User: The target is a bacterial adenylate cyclase: MADTIIFGVDMSSDSGKNIDLSNPVQIADGIYWIGFHDKEAGLHCNPYLLIDGDEAVLFDPGSVPHFPVVLSMVCKLVSFDQITHIVVSHQDPDLCGAIPRFEELIYGVGGECDISAHTRASVLISHYGVRSKFYNVDMNGWKLTLKSGRTLEFIFTPYLHFPGAYMTYDSRSKILFSGDVFGAFSFDWNLFANEYYLEAMKAFHENYMPGKNFVNKAMEKLEKLDIKIIAPQHGSIINKDAPRYINALKNIECGDYLFENGD

The starting design is an 89-residue minibinder: SELSKVIALLRLFARFMQEGGDIETVIDTLKIAIDLVENPEVKEKLKKLLEKVESGEIDSVEQDEIDIAALDNPENLDLFRKNGFKVNV

Predicted starting complex, target first:
Amino acid sequence: MADTIIFGVDMSSDSGKNIDLSNPVQIADGIYWIGFHDKEAGLHCNPYLLIDGDEAVLFDPGSVPHFPVVLSMVCKLVSFDQITHIVVSHQDPDLCGAIPRFEELIYGVGGECDISAHTRASVLISHYGVRSKFYNVDMNGWKLTLKSGRTLEFIFTPYLHFPGAYMTYDSRSKILFSGDVFGAFSFDWNLFANEYYLEAMKAFHENYMPGKNFVNKAMEKLEKLDIKIIAPQHGSIINKDAPRYINALKNIECGDYLFENGD
Amino acid sequence: SELSKVIALLRLFARFMQEGGDIETVIDTLKIAIDLVENPEVKEKLKKLLEKVESGEIDSVEQDEIDIAALDNPENLDLFRKNGFKVNV
């Protein structure tokens, strides 16, 4: 029993049912899921917070409607001036729409941050009315080094599903922040992947990703990494057997022209 | 500090009220600020503001009017007044 507990969560077959989703959930030392559960939607957005000493990195902070929930989670963990980096996997409004509201809070207490994004995304993200400087990952060596010397590696995954999409890998925790890749629709959602998640994940990619060559190239990059946890923007966190999920996507059939009868 | 957080949240709330944001999101932002306030007297004043916003009695709040709601410590009130902040709840 004790051997299945990871970061205060009982990882036994029933452990996902008892997680208090009204508070941040620690997934590694200093790394938290700070999202919400929407029972009615069947799709869950997953912002994350990484705390490293006196600074913090806010991943994919969410949409305007989600802002109050994510804000309440952030308030339980850090002061706003500790947030020095906002890292966004791509430009979609469900990941980026709340950025200006978080900026108002950060700068309002005398803090300062930048926004990590691919240049293909930052030209679009600017239209949300952001005030922070961009740290374009493709122009800065595909890495971000924090004050402590901790380095976040950015992994380019173009067209999954956005031309400028990328993932972030933290070698200290061995967590991959994967954006939309490894996401799923869930009927019976848990924060952590259960025995049904592999098939739910595959179904999502079969219908959402543009073609298997883009997915295969991304999986080839990931096979070279020591990944312990996959933390997607949607669906469940994969905290066991990451290679199994990577392998499941390598040969996935997906495509954009699934129209029938002369579409 | 908690006082700095409350001030920043209330200033965001005031701006959002002025810019015509989604009323449910605006109300939820104010509720988060109220939960962070520890002083019961200030908390009650903010709850009364929330009631006025929820009823539609007020549809905008000036930045200066919000700053006094962040005075969770009586020793800071005199300092804020000396620096030109308006006290109005």
């Amino acid at each position: 029993m004790a051997d299945t507990i990871i970061f205060g969560v009982d990882m036994s077959s029933d452990s996902g049912k008892n997680i208090d989703l009204s508070n941040p959930v620690q997934i590694a030392d200093g790394i938290y899921w700070i999202g919400f559960h929407d029972k009615e939607a069947g799709l869950h957005c997953n912002p994350y917070l990484l705390i490293d000493g006196d600074e913090a990195v806010l991943f994919d902070p969410g949409s305007v409607p989600h802002f109050p929930v994510v804000l309440s989670m952030v308030c339980k963990l850090v002061s706003f001036d500790q947030i020095t980096h906002i890292v966004v996997s791509h430009q979609d409004p469900d990941l980026c729409g709340a950025i200006p509201r978080f900026e108002e809070l950060i700068y309002g207490v005398g803090g300062e941050c930048d926004i990590s994004a691919h240049t293909r995304a930052s030209v679009l993200i600017s239209h949300y009315g952001v005030r922070s400087k961009f740290y374009n990952v493709d122009m800065n060596g595909w890495k971000l080094t924090l004050k402590s010397g901790r380095t976040l590696e950015f992994i380019f995954t173009p067209y999954l599903h956005f031309p400028g999409a990328y993932m972030t890998y933290d070698s200290r925790s061995k967590i991959l922040f994967s954006g939309d890749v490894f996401g799923a629709f869930s009927f019976d959602w848990n924060l952590f992947a259960n025995e049904y998640y592999l098939e739910a994940m595959k179904a999502f990619h079969e219908n959402y990703m543009p073609g298997k060559n883009f997915v295969n190239k991304a999986m080839e990059k990931l096979e070279k990494l020591d990944i312990k946890i996959i933390a997607p923007q949607h669906g469940s966190i994969i905290n066991k057997d990451a290679p199994r999920y990577i392998n499941a996507l390598k040969n996935i059939e997906c495509g954009d022209y699934l129209f029938e009868n002369g579409d | 500090s908690e006082l700095s957080k409350v001030i920043a949240l209330l200033r965001l709330f005031a701006r959002f009220m002025q810019e015509g944001g989604d009323i449910e999101t605006v109300i939820d932002t104010l509720k988060i600020a109220i939960d962070l306030v520890e002083n019961p007297e200030v908390k009650e004043k903010l709850k009364k503001l929330l009631e006025k916003v929820e009823s539609g009695e007020i549809d905008s709040v000036e930045q200066d009017e919000i700053d006094i709601a962040a005075l969770d410590n009586p020793e800071n009130l005199d300092l804020f007044r000396k620096n030109g902040f308006k006290v109005n709840v």

How does it sit on the target?

Advisor: It binds in the model through two helices. On the first, binder Lys5 hydrogen-bonds to the backbone of target Cys75 and Val78, while binder Ala8, Leu9 and Leu12 cover a hydrophobic patch formed by target Phe67, Leu71, Phe80 and Leu105. The second lies along target Pro68, Leu71, Ser72 and Cys75. All structures and binding effects here are computed, not measured.

User: Call the best design so far the template. What does the swap R15E do?

Advisor: Binder Arg15, on the first helix, rests against target Glu104 and forms a salt bridge with it. The swap is predicted to impair binding, so the template stays. No reliable pose emerges, but the likely cause is that an attraction becomes a repulsion between two acids.

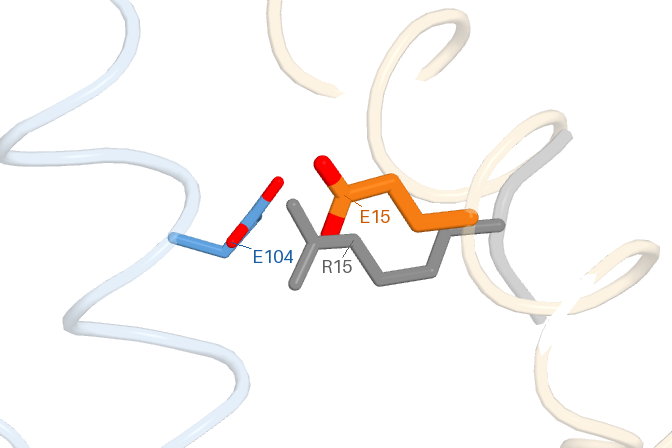
R15E is laid onto the earlier design's pose, with the old side chain in gray, the new one in orange and target Glu104 in blue. These views use one predicted model apiece and draw its polar contacts as dashes; the discussion ignores those that don't recur across predictions.

User: And E57D?

Advisor: Binder Glu57 sits in a loop with no steady target contact. The variant is predicted to bind worse and is dropped. Its pose is uncertain, and the contacts do not explain the loss.

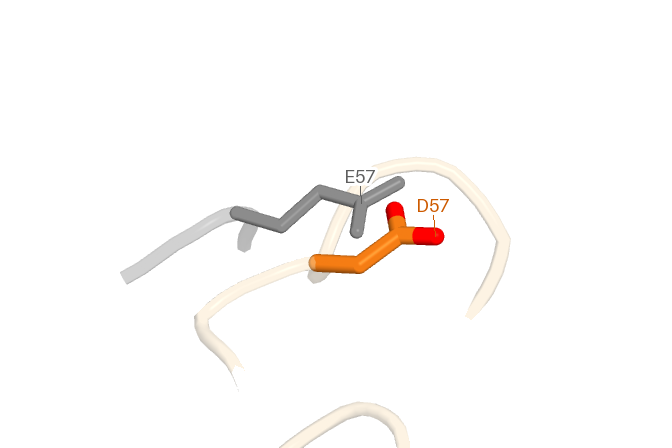
E57D is shown with no target residue near enough to draw.

User: What about F16M?

Advisor: Binder Phe16, on the first helix, leans on target Arg101. The modelled interaction gets stronger, and this variant becomes the template. Met16 touches the same arginine, and its flexible chain may fit there more easily than a rigid ring.

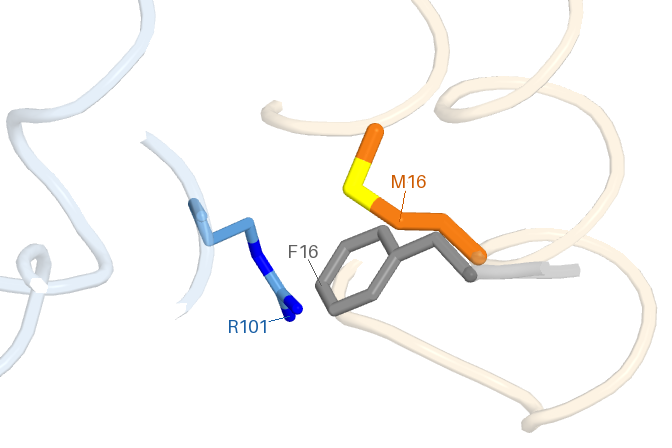
F16M is shown beside target Arg101.

User: What happens with L9A and M16I together?

Advisor: Binder Leu9 nestles among target Leu71, Phe80 and Leu105, and binder Met16 meets target Arg101. The pair is predicted to destabilize the complex severely, and neither swap is kept. There is no dependable pose. Alanine probably leaves a hollow in the hydrophobic patch, and branched isoleucine may fit poorly at position 16, but their effects cannot be separated.

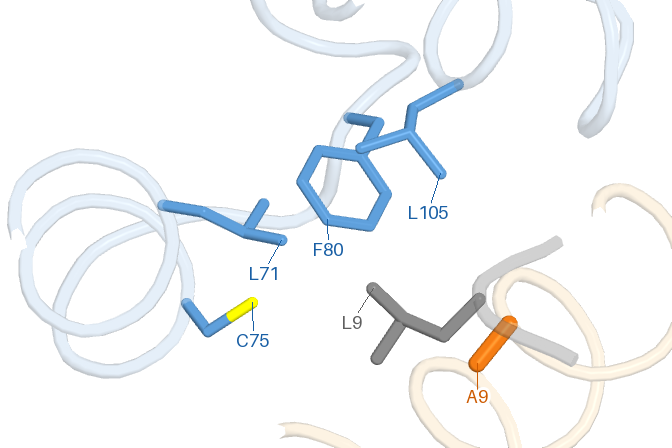
L9A is shown with target Leu71, Cys75, Phe80 and Leu105.

User: How about S4V with T25W?

Advisor: Binder Ser4, on the first helix, touches target Val109, and binder Thr25, on the second, touches target Pro68. The modelled interaction gets weaker, leaving the template unchanged. The variant cannot be placed with confidence. Tryptophan may be too bulky beside the proline, though this variant alone cannot assign blame.

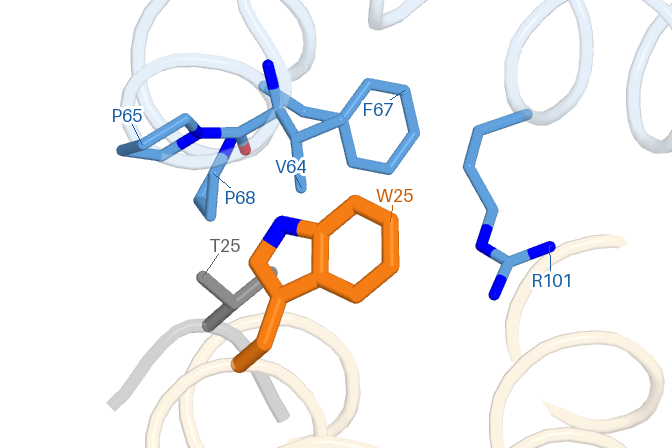
T25W is shown with target Val64, Pro65, Phe67, Pro68 and Arg101.

User: And A69M with A70V?

Advisor: Both alanines lie on the binder's fourth helix, without steady target contacts. The pair is predicted to improve binding and is carried forward. Neither new residue makes a steady contact either, while binder Ser4 loosens from target Val109 and binder Leu12 from target Arg101. These changes do not account for the gain.

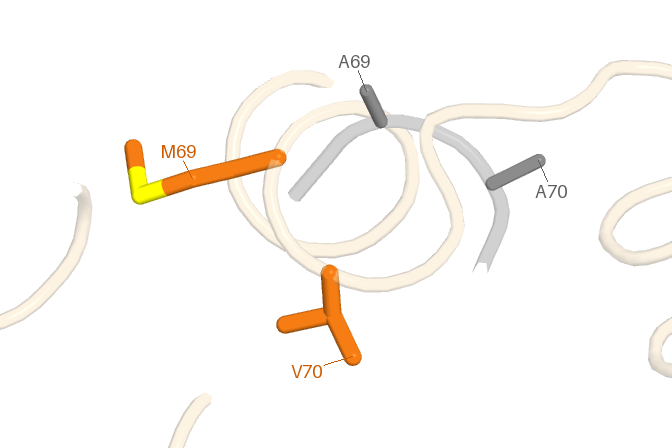
A69M and A70V are shown with no target residue in drawing range.

User: What does M16R do?

Advisor: Binder Met16 lies against target Arg101. This variant is predicted to bind worse, so methionine stays. Arg16 forms a salt bridge with target Glu104, and binder Lys5 gains contact with target Ser79. However, Arg16 also presses its positive charge close to target Arg101, and that repulsion probably outweighs the gains.

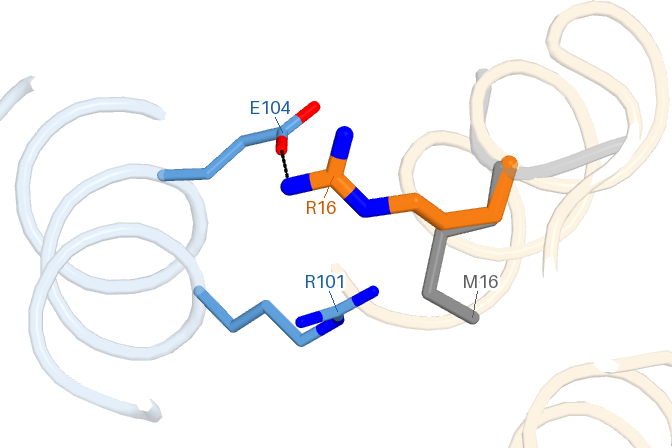
M16R is shown with target Arg101 and Glu104.

User: What about S4V alone?

Advisor: In the current template, binder Ser4 only grazes target Val109. The swap is predicted to stabilize the complex and joins the template. Val4 settles against that valine, plausibly because two nonpolar side chains suit each other. This points to T25W as the trouble in the earlier pair, although the template has since changed.

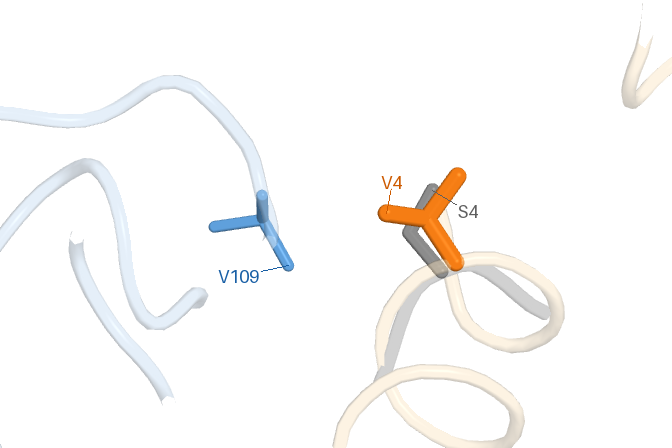
S4V is shown beside target Val109.

User: How do I32V and Q63E fare together?

Advisor: Binder Ile32, on the second helix, contacts target Pro68, Leu71 and Ser72, while binder Gln63, on the fourth, has no steady target partner. The modelled interaction gets stronger, and both swaps are kept. Val32 retains the same neighbors, and Glu63 gains none. Binder Arg15 stops nestling against target Glu104, and binder Glu19 ends up near that like charge. The smaller valine might seat better, but the contacts offer no clear explanation and neither swap can take the credit.

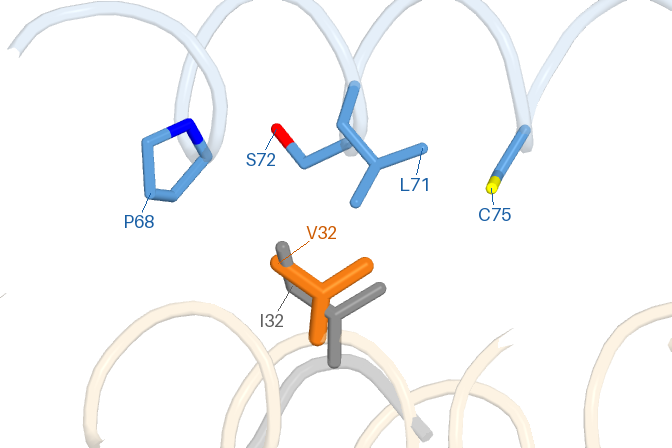
I32V is shown with target Pro68, Leu71, Ser72 and Cys75.

User: And L9I?

Advisor: Binder Leu9 touches target Leu71, Phe80 and Leu105. With isoleucine, the design is predicted to bind better, making it the new template. Ile9 keeps target Leu71 and Phe80 but gives up Leu105, which suggests that shape matters more here than reaching every neighbor.

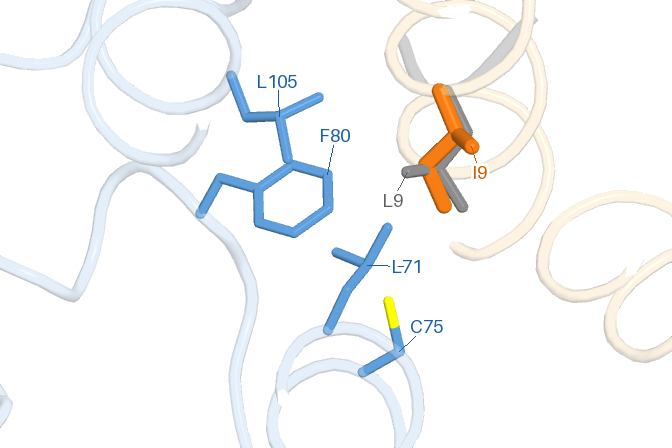
L9I is shown with target Leu71, Cys75, Phe80 and Leu105.

User: What does V61I change?

Advisor: Binder Val61 is a loop residue with no lasting target contact. Predicted binding is about the same, and the template keeps valine. Ile61 also stays off the target, so its extra carbon presumably has little to act on.

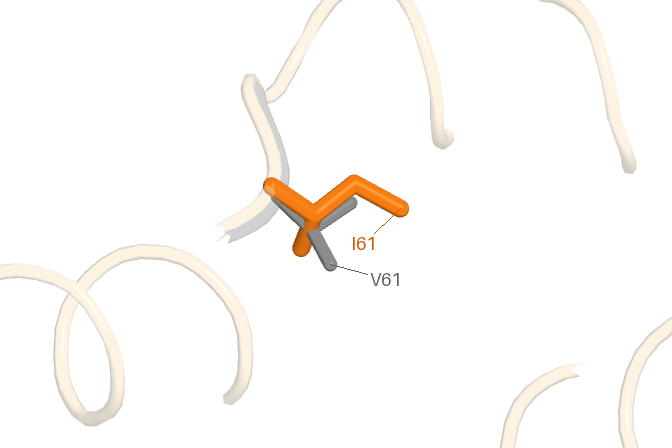
V61I is shown with no target residue close enough to include.

User: What about I9L with E65M?

Advisor: Binder Ile9 rests on target Leu71 and Phe80, while binder Glu65, on the fourth helix, makes no steady target contact. The modelled interaction gets much weaker, and the variant is set aside. Leu9 now touches target Leu105 instead, and Met65 finds no target partner. Binder Lys5 loses its contact with target Cys75 and its hydrogen bonds to the backbone of Cys75 and Val78, which may explain the size of the drop. Leucine is already the less favored choice at position 9, but it coexists with those bonds in the starting design, so E65M may contribute too.

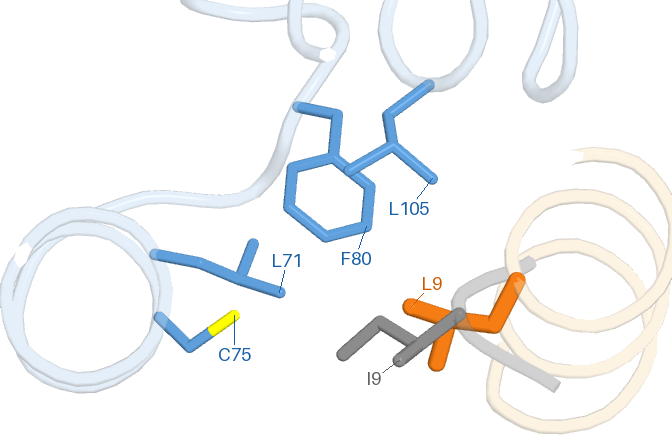
I9L is shown with target Leu71, Cys75, Phe80 and Leu105.

User: And L71I in the binder?

Advisor: The binder's own Leu71 lies in a loop, without steady target contact. The swap leaves predicted binding essentially unchanged and is not adopted. Ile71 likewise stays clear of the target. Binder Phe85 loses its contact with target Val109, apparently at little cost.

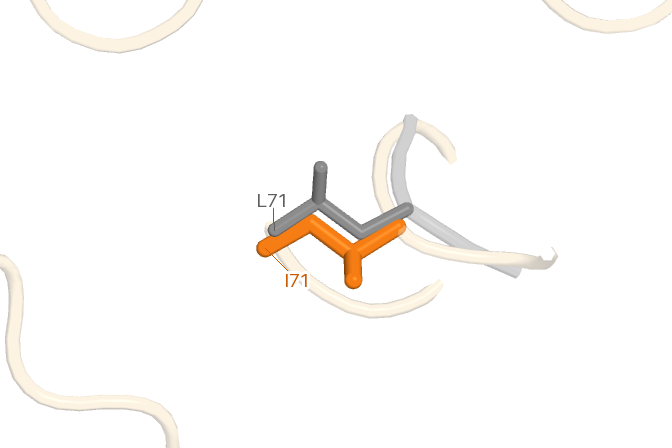
Binder swap L71I is shown with no target residue near enough to draw.

User: What happens with L12Y?

Advisor: Binder Leu12, on the first helix, sits among target Phe67, Arg101, Glu104 and Leu105. Tyrosine is predicted to impair binding, so leucine stays. Tyr12 keeps those neighbors, but target Arg101 loses both its contact with binder Met16 and its salt bridge with binder Glu19. Glu19 also leaves the vicinity of target Glu104. The larger ring may be disturbing the arrangement around the arginine.

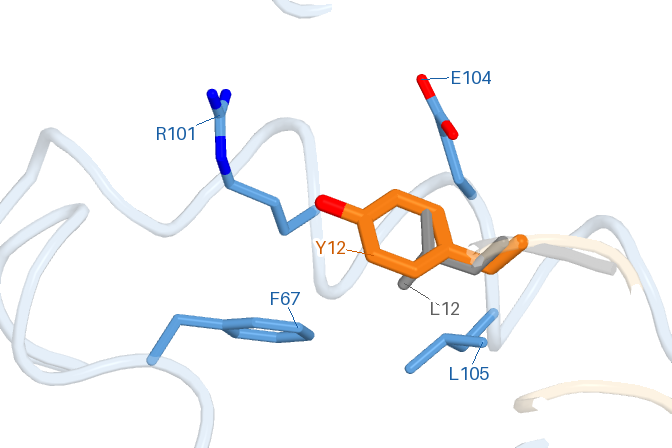
L12Y is shown with target Phe67, Arg101, Glu104 and Leu105.

User: Which design is best overall?

Advisor: The template carrying S4V, L9I, F16M, I32V, Q63E, A69M and A70V is predicted to bind far better than the start, with a confidently modelled interface. Its sequence is: SELVKVIAILRLFARMMQEGGDIETVIDTLKVAIDLVENPEVKEKLKKLLEKVESGEIDSVEEDEIDIMVLDNPENLDLFRKNGFKVNV

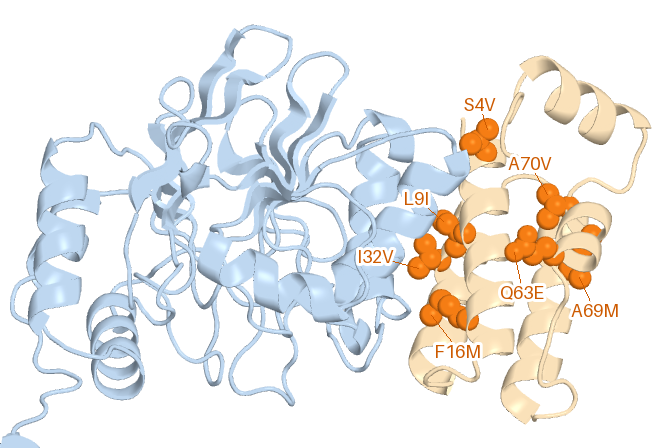
The final complex shows the target in pale blue and the binder in pale orange, with side chains that differ from the start as orange spheres.

User: What does this target want from a binder?

Advisor: The predictions favor moderately sized nonpolar side chains on the first helix: binder Val4 against target Val109, Ile9 against target Leu71 and Phe80, Leu12 against target Phe67 and Leu105, and flexible Met16 along target Arg101, with small Ala8 beside target Phe80. Charged binder residues flank them, with Lys5 reaching the target backbone at Cys75 and Val78, Arg15 pairing with target Glu104, and Glu19 with target Arg101. On the second helix, binder Thr25, Asp28, Val32 and Leu36 cover the target from Pro68 to Cys75.

The predictions disfavor an acid at binder position 15, a positive charge at 16 and aromatic rings at 12 or 16. Less certainly, they disfavor a tiny side chain at 9 and a bulky one at 25. Swaps away from the interface can also shift predicted binding either way, so they cannot be assumed neutral.